# Antibody Fv variants against ribosomal protein bS16

The target is the bacterial small ribosomal subunit protein bS16.

Target sequence (residues unprefixed): MVKLRMTKTGRNRHMTFRLVAADSRSPRDGRHIELLGHYDPHQKDNARKFSFDRERVEYWLGKGAQPSILVWSLLRKHGINKKTAGETRKKLSGKPA

Starting Fv (heavy chain H:, light chain L:, each numbered sequentially): VH: QVQLQESGPGLVKPSETLSLTCTVSGFSVSGGYWHWVRQAPGKGLEWLGVIGSSGNTDYNTPFTSRLTISVDTSKNQFSLKLSSVTAADTAVYYCARDNFSYFDHWGQGTLVTVSS VL: EIVLTQSPDFQSVTPKEKVTITCRASQSLYNSLHWYQQKPDQSPKLLIKHASTLESGIPSRFSGSGSGTDFTLTINSLEAEDAATYYCQQYPMESVTFGQGTKLEIK

The predicted pose of the binder on its target:
Amino acid sequence: MVKLRMTKTGRNRHMTFRLVAADSRSPRDGRHIELLGHYDPHQKDNARKFSFDRERVEYWLGKGAQPSILVWSLLRKHGINKKTAGETRKKLSGKPA
Amino acid sequence: QVQLQESGPGLVKPSETLSLTCTVSGFSVSGGYWHWVRQAPGKGLEWLGVIGSSGNTDYNTPFTSRLTISVDTSKNQFSLKLSSVTAADTAVYYCARDNFSYFDHWGQGTLVTVSS
Amino acid sequence: EIVLTQSPDFQSVTPKEKVTITCRASQSLYNSLHWYQQKPDQSPKLLIKHASTLESGIPSRFSGSGSGTDFTLTINSLEAEDAATYYCQQYPMESVTFGQGTKLEIK
Repeated sequence: MVKLRMTKTGRNRHMTFRLVAADSRSPRDGRHIELLGHYDPHQKDNARKFSFDRERVEYWLGKGAQPSILVWSLLRKHGINKKTAGETRKKLSGKPA
Repeated sequence: QVQLQESGPGLVKPSETLSLTCTVSGFSVSGGYWHWVRQAPGKGLEWLGVIGSSGNTDYNTPFTSRLTISVDTSKNQFSLKLSSVTAADTAVYYCARDNFSYFDHWGQGTLVTVSS
Repeated sequence: EIVLTQSPDFQSVTPKEKVTITCRASQSLYNSLHWYQQKPDQSPKLLIKHASTLESGIPSRFSGSGSGTDFTLTINSLEAEDAATYYCQQYPMESVTFGQGTKLEIK
């Protein structure tokens, strides 16, 4: 079973996270399959707070990967729907800021 | 089109600090994640580290004590400083843009020679 | 850390022939393995992403296959400009890793 989860990076005072695809049997801080995105909860600019590869996220969701509660909350705010991951390709936000 | 270009001195004395800058055009440096990769003459590619949009960094383990990566949003640049260099740090240095799992844009590379 | 081991390190090849380069990972990568071409005195160029997806602008003679621990880059009908060093790459948490490279020379 593949999970979509956040894994911690950075120092204690300014912790950042990476969105990863990981095997459900792997430790939380263990090896992951694929890096999917970056998350900085301390970023005040919402456009820079969370960035991810939409196509790869939708690929893994289409394979039945299970996002953590935090990951799902973030993905939902960016227009990701678990059931339509494969169908939203044309609506991907690819325009420069 | 996103473009990256390395610049800096081509010759650095041993024990001094190697300093390079990557100038980014066609994309805001504050909107992405930016890497340094190097290649010693005749050798393979070696990842050095990454800096993200908030100034957060992650360094390859052998370099954690000597490497600093920083960003200057006003100039749309990011930079590398590698302290206490030796001849083993002679390499072509590349900057590259992160597309999460792979690098989709690379600079042209700049040779830095560490020699007396 | 994940170790990527390429084979062969070097190959002398004839134009128009099929060339196969392998990359073996020390752990399963599923399909999260990428290939780069580096011509002499040039920066690396992305060829293939996610094991088998051809990057835009790359000639169709290049293809990739494999999953898990064993990956293959194939050049179907080699051309002279394909003389280069080829690297496989993965990007796990904390460390980007490249294979040691496979150098192709014509003749």

Every verdict on binding comes from a prediction, and the structures too are computed rather than measured.

## 1. H:p.Tyr33Leu

H:Tyr33, in CDR-H1, rests against target His38, and leucine replaces its ring with a branched aliphatic group. The candidate underperforms in silico and yields no reliable pose. A flat aromatic surface may suit the histidine better. The starting design remains the current lead.

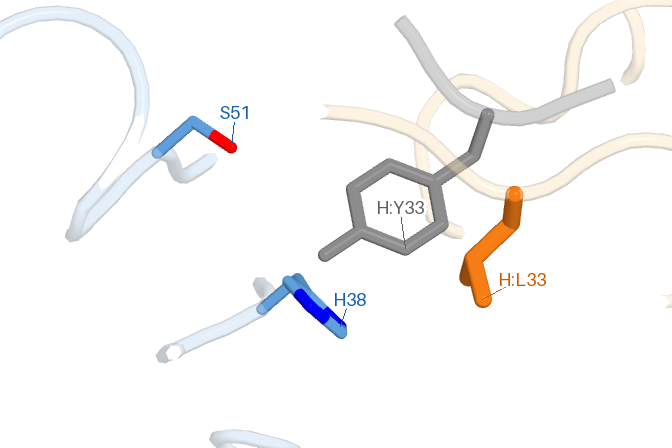
H:p.Tyr33Leu, with the old side chain in gray, the new one in orange, and target His38 and Ser51 in blue. Dashes in these pictures mark polar contacts in a single prediction; the text follows the consensus of the predictions, so the two can differ.

## 2. H:p.Asp98Arg

This mutation reverses the charge of H:Asp98, a CDR-H3 residue that only grazes target His38. Predicted binding is reduced, and aspartate stays. The new complex is too uncertain to interpret, although a long cationic side chain may be unwelcome on a target already rich in arginine and lysine.

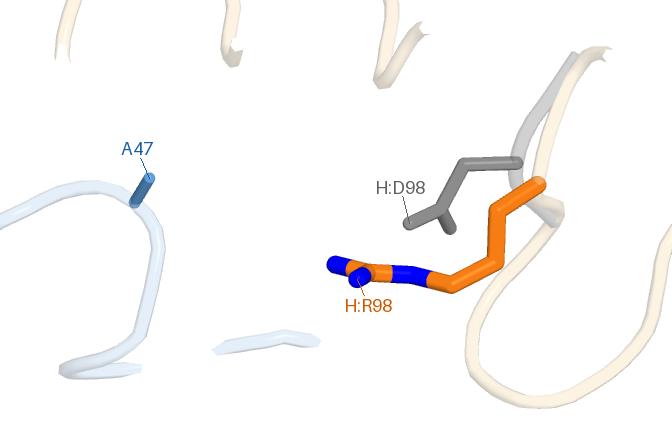
H:p.Asp98Arg and target Ala47, with the earlier binder superposed on the new pose.

## 3. H:p.Ser54Leu

In CDR-H2, H:Ser54 lightly touches target His14, Thr16 and Asp40. With leucine in its place, the candidate ranks lower and is set aside. No dependable contacts emerge, but this polar patch plausibly accommodates a small hydroxyl more easily than a bulky hydrocarbon.

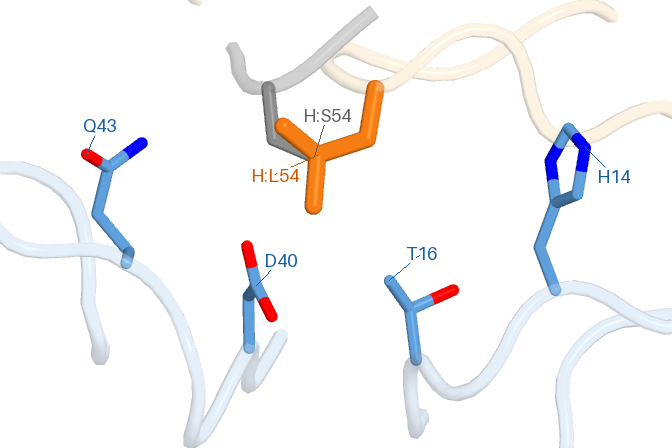
H:p.Ser54Leu with target His14, Thr16, Asp40 and Gln43.

## 4. L:p.Asn31Ile

L:Asn31 of CDR-L1 forms a hydrogen bond with target Arg56. Substituting isoleucine is predicted to be harmful, so the current lead stands. The binder's placement becomes uncertain, and a likely cause is that isoleucine's side chain cannot accept a hydrogen bond from arginine.

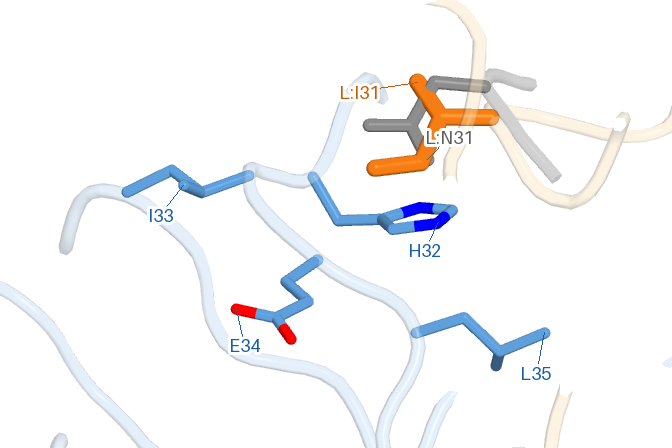
L:p.Asn31Ile and target His32, Ile33, Glu34 and Leu35, with the earlier binder superposed on the new pose.

## 5. H:p.Phe100Trp

H:Phe100, in CDR-H3, nestles against target strand residues Leu35 through His38, as well as Ser51, Phe52 and the adjoining Asp53. Tryptophan offers a larger ring system. The modelled interface deteriorates, and phenylalanine is retained. Without a trustworthy pose the reason is tentative, but a site that fits a phenyl ring may lack room for an indole.

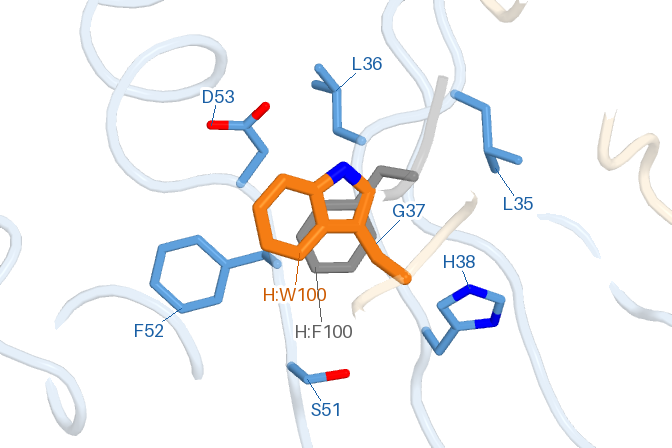
H:p.Phe100Trp with target Leu35 through His38 and Ser51 through Asp53.

## 6. L:p.Ser32Val

L:Ser32, in CDR-L1, hydrogen-bonds to the backbone of target Ile33 and to Glu34, against which it also packs. Valine removes the hydroxyl. This candidate outperforms the start in silico and becomes the current lead.

The hydrogen bonds disappear, and L:Val32 lies against both Ile33 and Glu34. Nonpolar packing is apparently worth more here, perhaps because an interfacial hydrogen bond often does little more than replace one made with water.

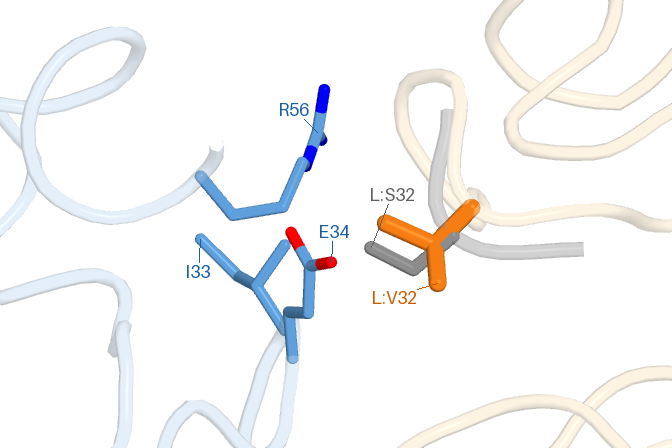
L:p.Ser32Val with target Ile33, Glu34 and Arg56.

## 7. L:p.His50Trp

L:His50 of CDR-L2 hydrogen-bonds to target Glu34 and Arg56 and also leans on the arginine. The tryptophan candidate ranks far lower than the current lead and is dropped. It has no well-defined binding mode. Although indole can donate a hydrogen bond, its bulk and differently placed nitrogen probably disrupt the arrangement that histidine allows.

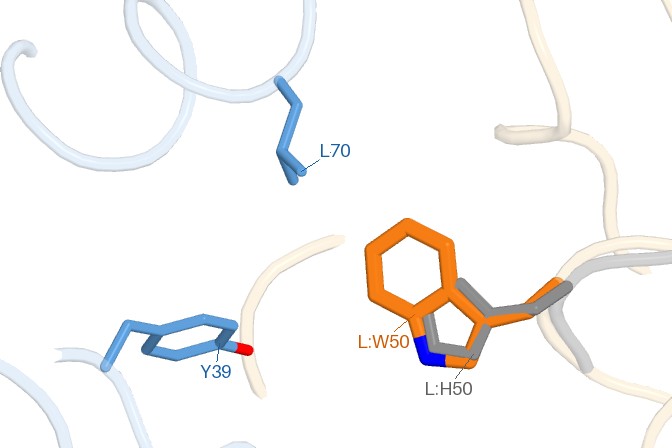
L:p.His50Trp and target Tyr39 and Leu70, with the earlier binder superposed on the new pose.

## 8. L:p.His50Phe

Phenylalanine is closer in size to L:His50, the partner of target Glu34 and Arg56. Predicted binding is sharply reduced, and histidine stays. The pose is again unreliable. Since even a modest nonpolar ring fares badly, histidine's polar nitrogens seem to matter beyond its aromatic shape.

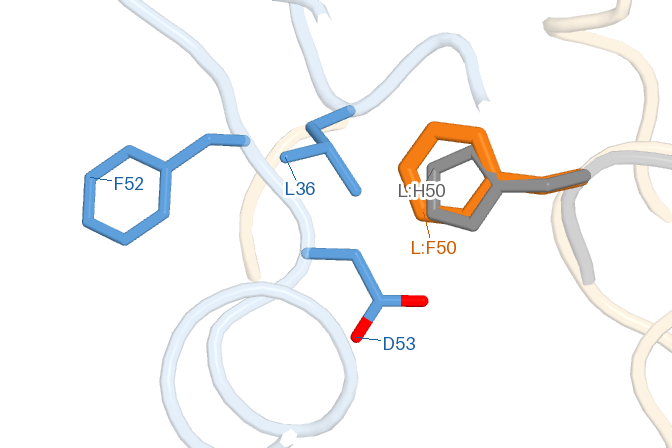
L:p.His50Phe and target Leu36, Phe52 and Asp53, with the earlier binder superposed on the new pose.

## 9. H:p.Tyr33Leu

Leucine again replaces the H:Tyr33 ring that meets target His38, now with L:Val32 present. The candidate underperforms the current lead in silico and is discarded. No convincing complex results, and the agreement between backgrounds suggests that the light-chain mutation does not relieve the need for tyrosine.

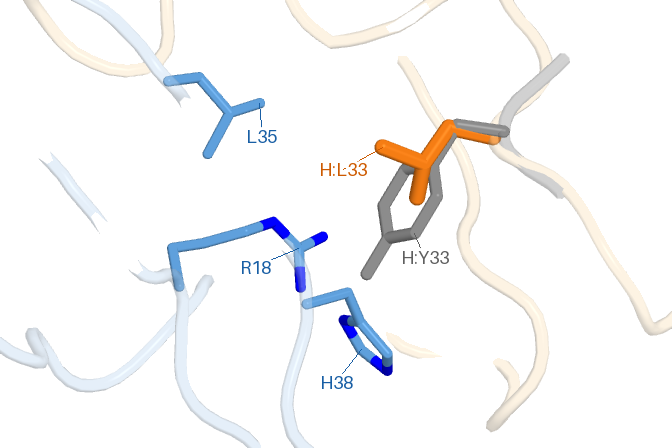
H:p.Tyr33Leu with target Arg18, Leu35 and His38.

## 10. L:p.Asn31Asp

L:Asn31, hydrogen-bonded to target Arg56, takes on a negative charge with little change of shape. Predicted binding is improved, and the mutation joins L:Val32 in the current lead.

L:Asp31 forms a salt bridge with Arg56. It also lies near the like-charged target Glu34, but attraction appears to outweigh repulsion. The order of aspartate, asparagine and isoleucine fits a position that rewards a good partner for arginine: charged first, neutral polar next, nonpolar last.

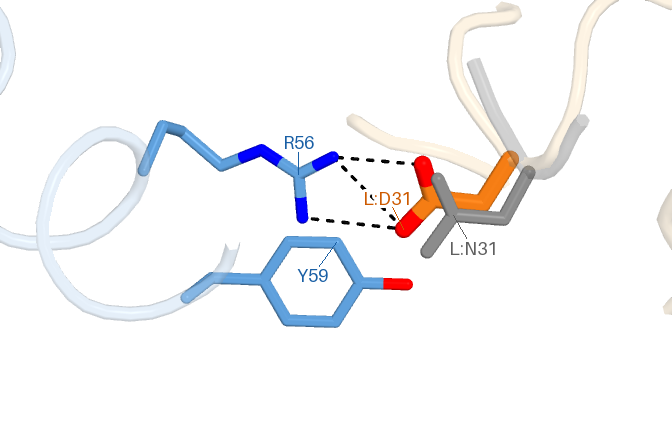
L:p.Asn31Asp with target Arg56 and Tyr59.

## 11. H:p.Ser53Leu

H:Ser53, in CDR-H2, makes only glancing contact with target Asp40. When leucine takes its place, the modelled interface improves, and this mutation is also carried forward.

H:Leu53 packs against target His38 and Asp40, probably filling space that serine leaves open. The same substitution ranks lower next door at H:Ser54, which shows how differently adjacent loop positions can respond.

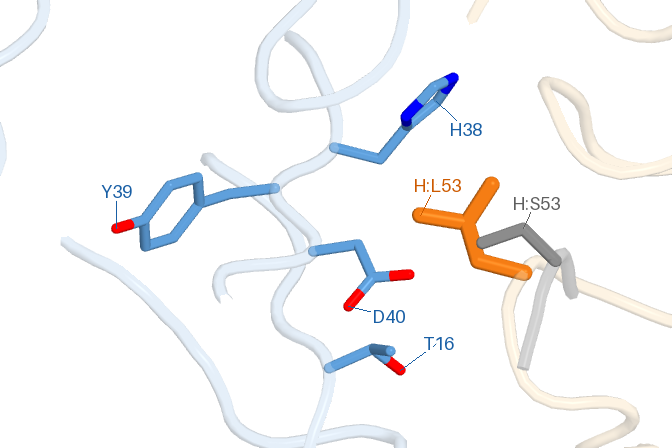
H:p.Ser53Leu with target Thr16, His38, Tyr39 and Asp40.

## 12. H:p.Ser30Thr

H:Ser30 of CDR-H1 brushes target Gln43 and Arg48, and threonine adds a methyl group while keeping the hydroxyl. Predicted binding is essentially unchanged, so the current lead keeps serine. Threonine touches the same residues just as faintly, suggesting a peripheral position where the methyl adds little.

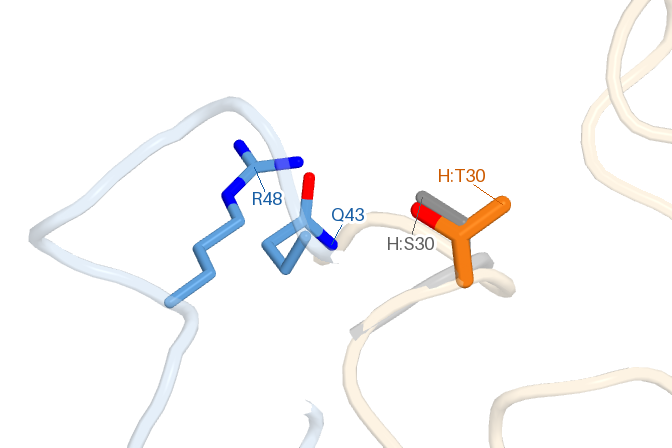
H:p.Ser30Thr with target Gln43 and Arg48.

## 13. L:p.His50Asp

In the current lead, L:His50 hydrogen-bonds to target Glu34 and rests against Arg56. Replacing it with aspartate is predicted to be very harmful, and the mutation is not adopted.

The binder cannot be placed with confidence. Aspartate might attract Arg56, but it would also crowd negative charge near Glu34 and L:Asp31. Together with the tryptophan and phenylalanine results, this points to a need for a compact ring that can donate a hydrogen bond.

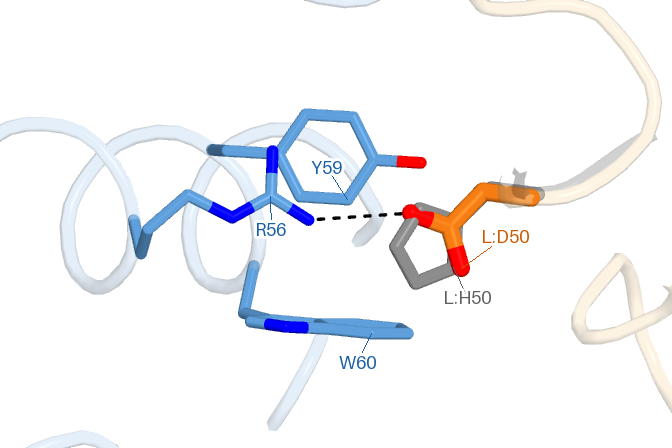
L:p.His50Asp and target Arg56, Tyr59 and Trp60, with the earlier binder superposed on the new pose.

## 14. H:p.Tyr102Leu

H:Tyr102, in CDR-H3, has no persistent contact with the target. The leucine candidate ranks lower, leaving the current lead in place.

Leucine makes no lasting contact either. Elsewhere, H:Asn56 gains a hydrogen bond to target Thr16, while H:Phe100 loses its packing against target Leu35. The tyrosine may therefore act indirectly, bracing the loop that presents H:Phe100.

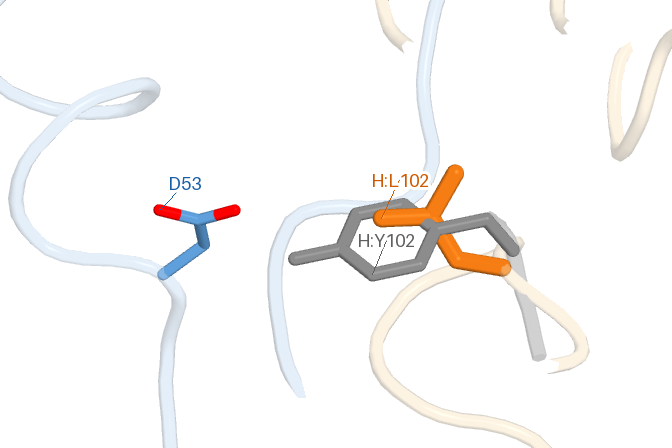
H:p.Tyr102Leu with target Asp53.

## 15. L:p.Met93Leu

L:Met93 of CDR-L3 lies against target Thr7, His32 and Leu35. The exchange for leucine is predicted to be harmless but brings no clear gain, and methionine stays. L:Leu93 keeps only the His32 contact, which suggests that reaching Thr7 and Leu35 from here contributes little.

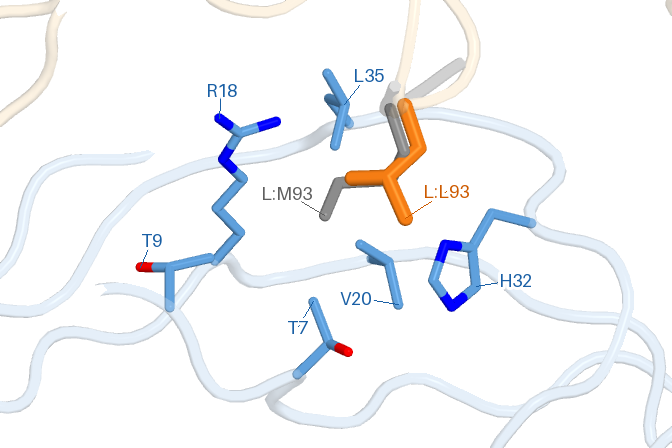
L:p.Met93Leu with target Thr7, Thr9, Arg18, Val20, His32 and Leu35.

## 16. H:p.Leu53Val

Valine shortens H:Leu53, which sits against target His38 and Asp40. The modelled interface deteriorates markedly, and leucine is kept.

H:Val53 loses that packing and merely skims target Arg48, while H:Tyr33 loses its contact with target Arg18. As both serine and valine rank below leucine, this position seems to require reach, with hydrophobicity alone being insufficient.

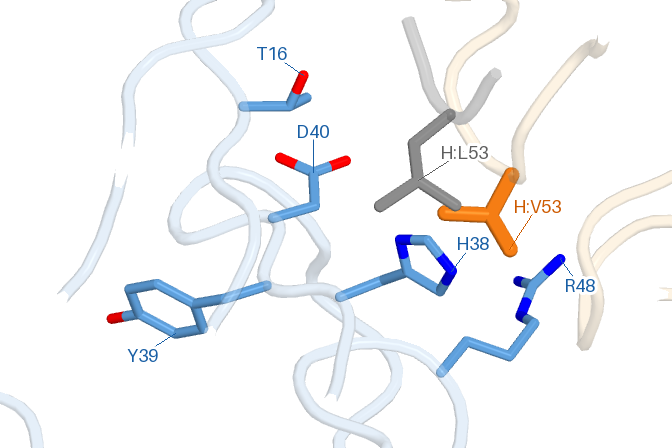
H:p.Leu53Val with target Thr16, His38, Tyr39, Asp40 and Arg48.

## The resulting design

The best design overall is candidate 11, L:p.Ser32Val + L:p.Asn31Asp + H:p.Ser53Leu. It ranks far higher than the start, and its interface is predicted with confidence.

Final sequence: VH: QVQLQESGPGLVKPSETLSLTCTVSGFSVSGGYWHWVRQAPGKGLEWLGVIGLSGNTDYNTPFTSRLTISVDTSKNQFSLKLSSVTAADTAVYYCARDNFSYFDHWGQGTLVTVSS VL: EIVLTQSPDFQSVTPKEKVTITCRASQSLYDVLHWYQQKPDQSPKLLIKHASTLESGIPSRFSGSGSGTDFTLTINSLEAEDAATYYCQQYPMESVTFGQGTKLEIK

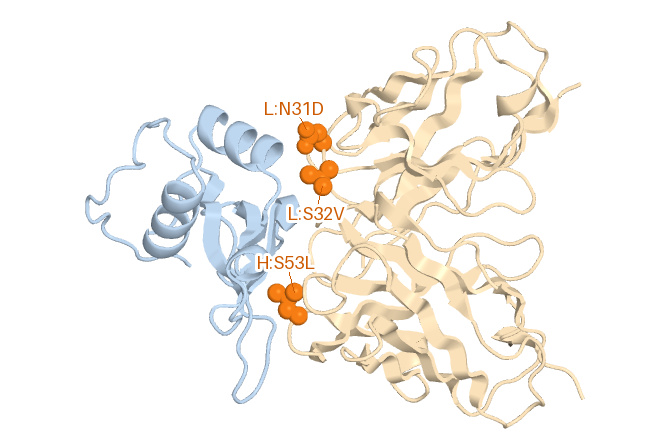
The whole final complex, with the target in pale blue, the binder in pale orange, and side chains that differ from the start as orange spheres.

## What bS16 asks of a binder

The predictions favor well-fitted packing along the target strand from Ile33 to Asp40. In the heavy chain, this means a phenyl ring at H:Phe100 over Leu35 through His38, an aromatic H:Tyr33 against His38 and Arg18, and the reach of H:Leu53 toward His38 and Asp40. In the light chain, the small nonpolar L:Val32 covers Ile33 and Glu34. L:Tyr30 meets Ile33 and Trp60, and L:Tyr91 meets Leu35 and Arg18, although neither tyrosine is varied here.

Around this packing, the predictions favor matched polar partners: an acidic L:Asp31 for target Arg56, and L:His50 to donate a hydrogen bond to Glu34 while resting on Arg56. H:Asp98 forms a salt bridge with target Arg18 in the final model, which may explain why arginine ranks lower there.

Conservative mutations at H:Ser30 and L:Met93 make little predicted difference. The computed rankings argue most strongly against replacing L:His50 or shortening H:Leu53. They also disfavor enlarging H:Phe100, reversing the charge of H:Asp98, placing bulky aliphatic groups at H:Ser54 or L:Asp31, and substituting leucine for H:Tyr33 or H:Tyr102, even though the latter has no lasting contact with the target.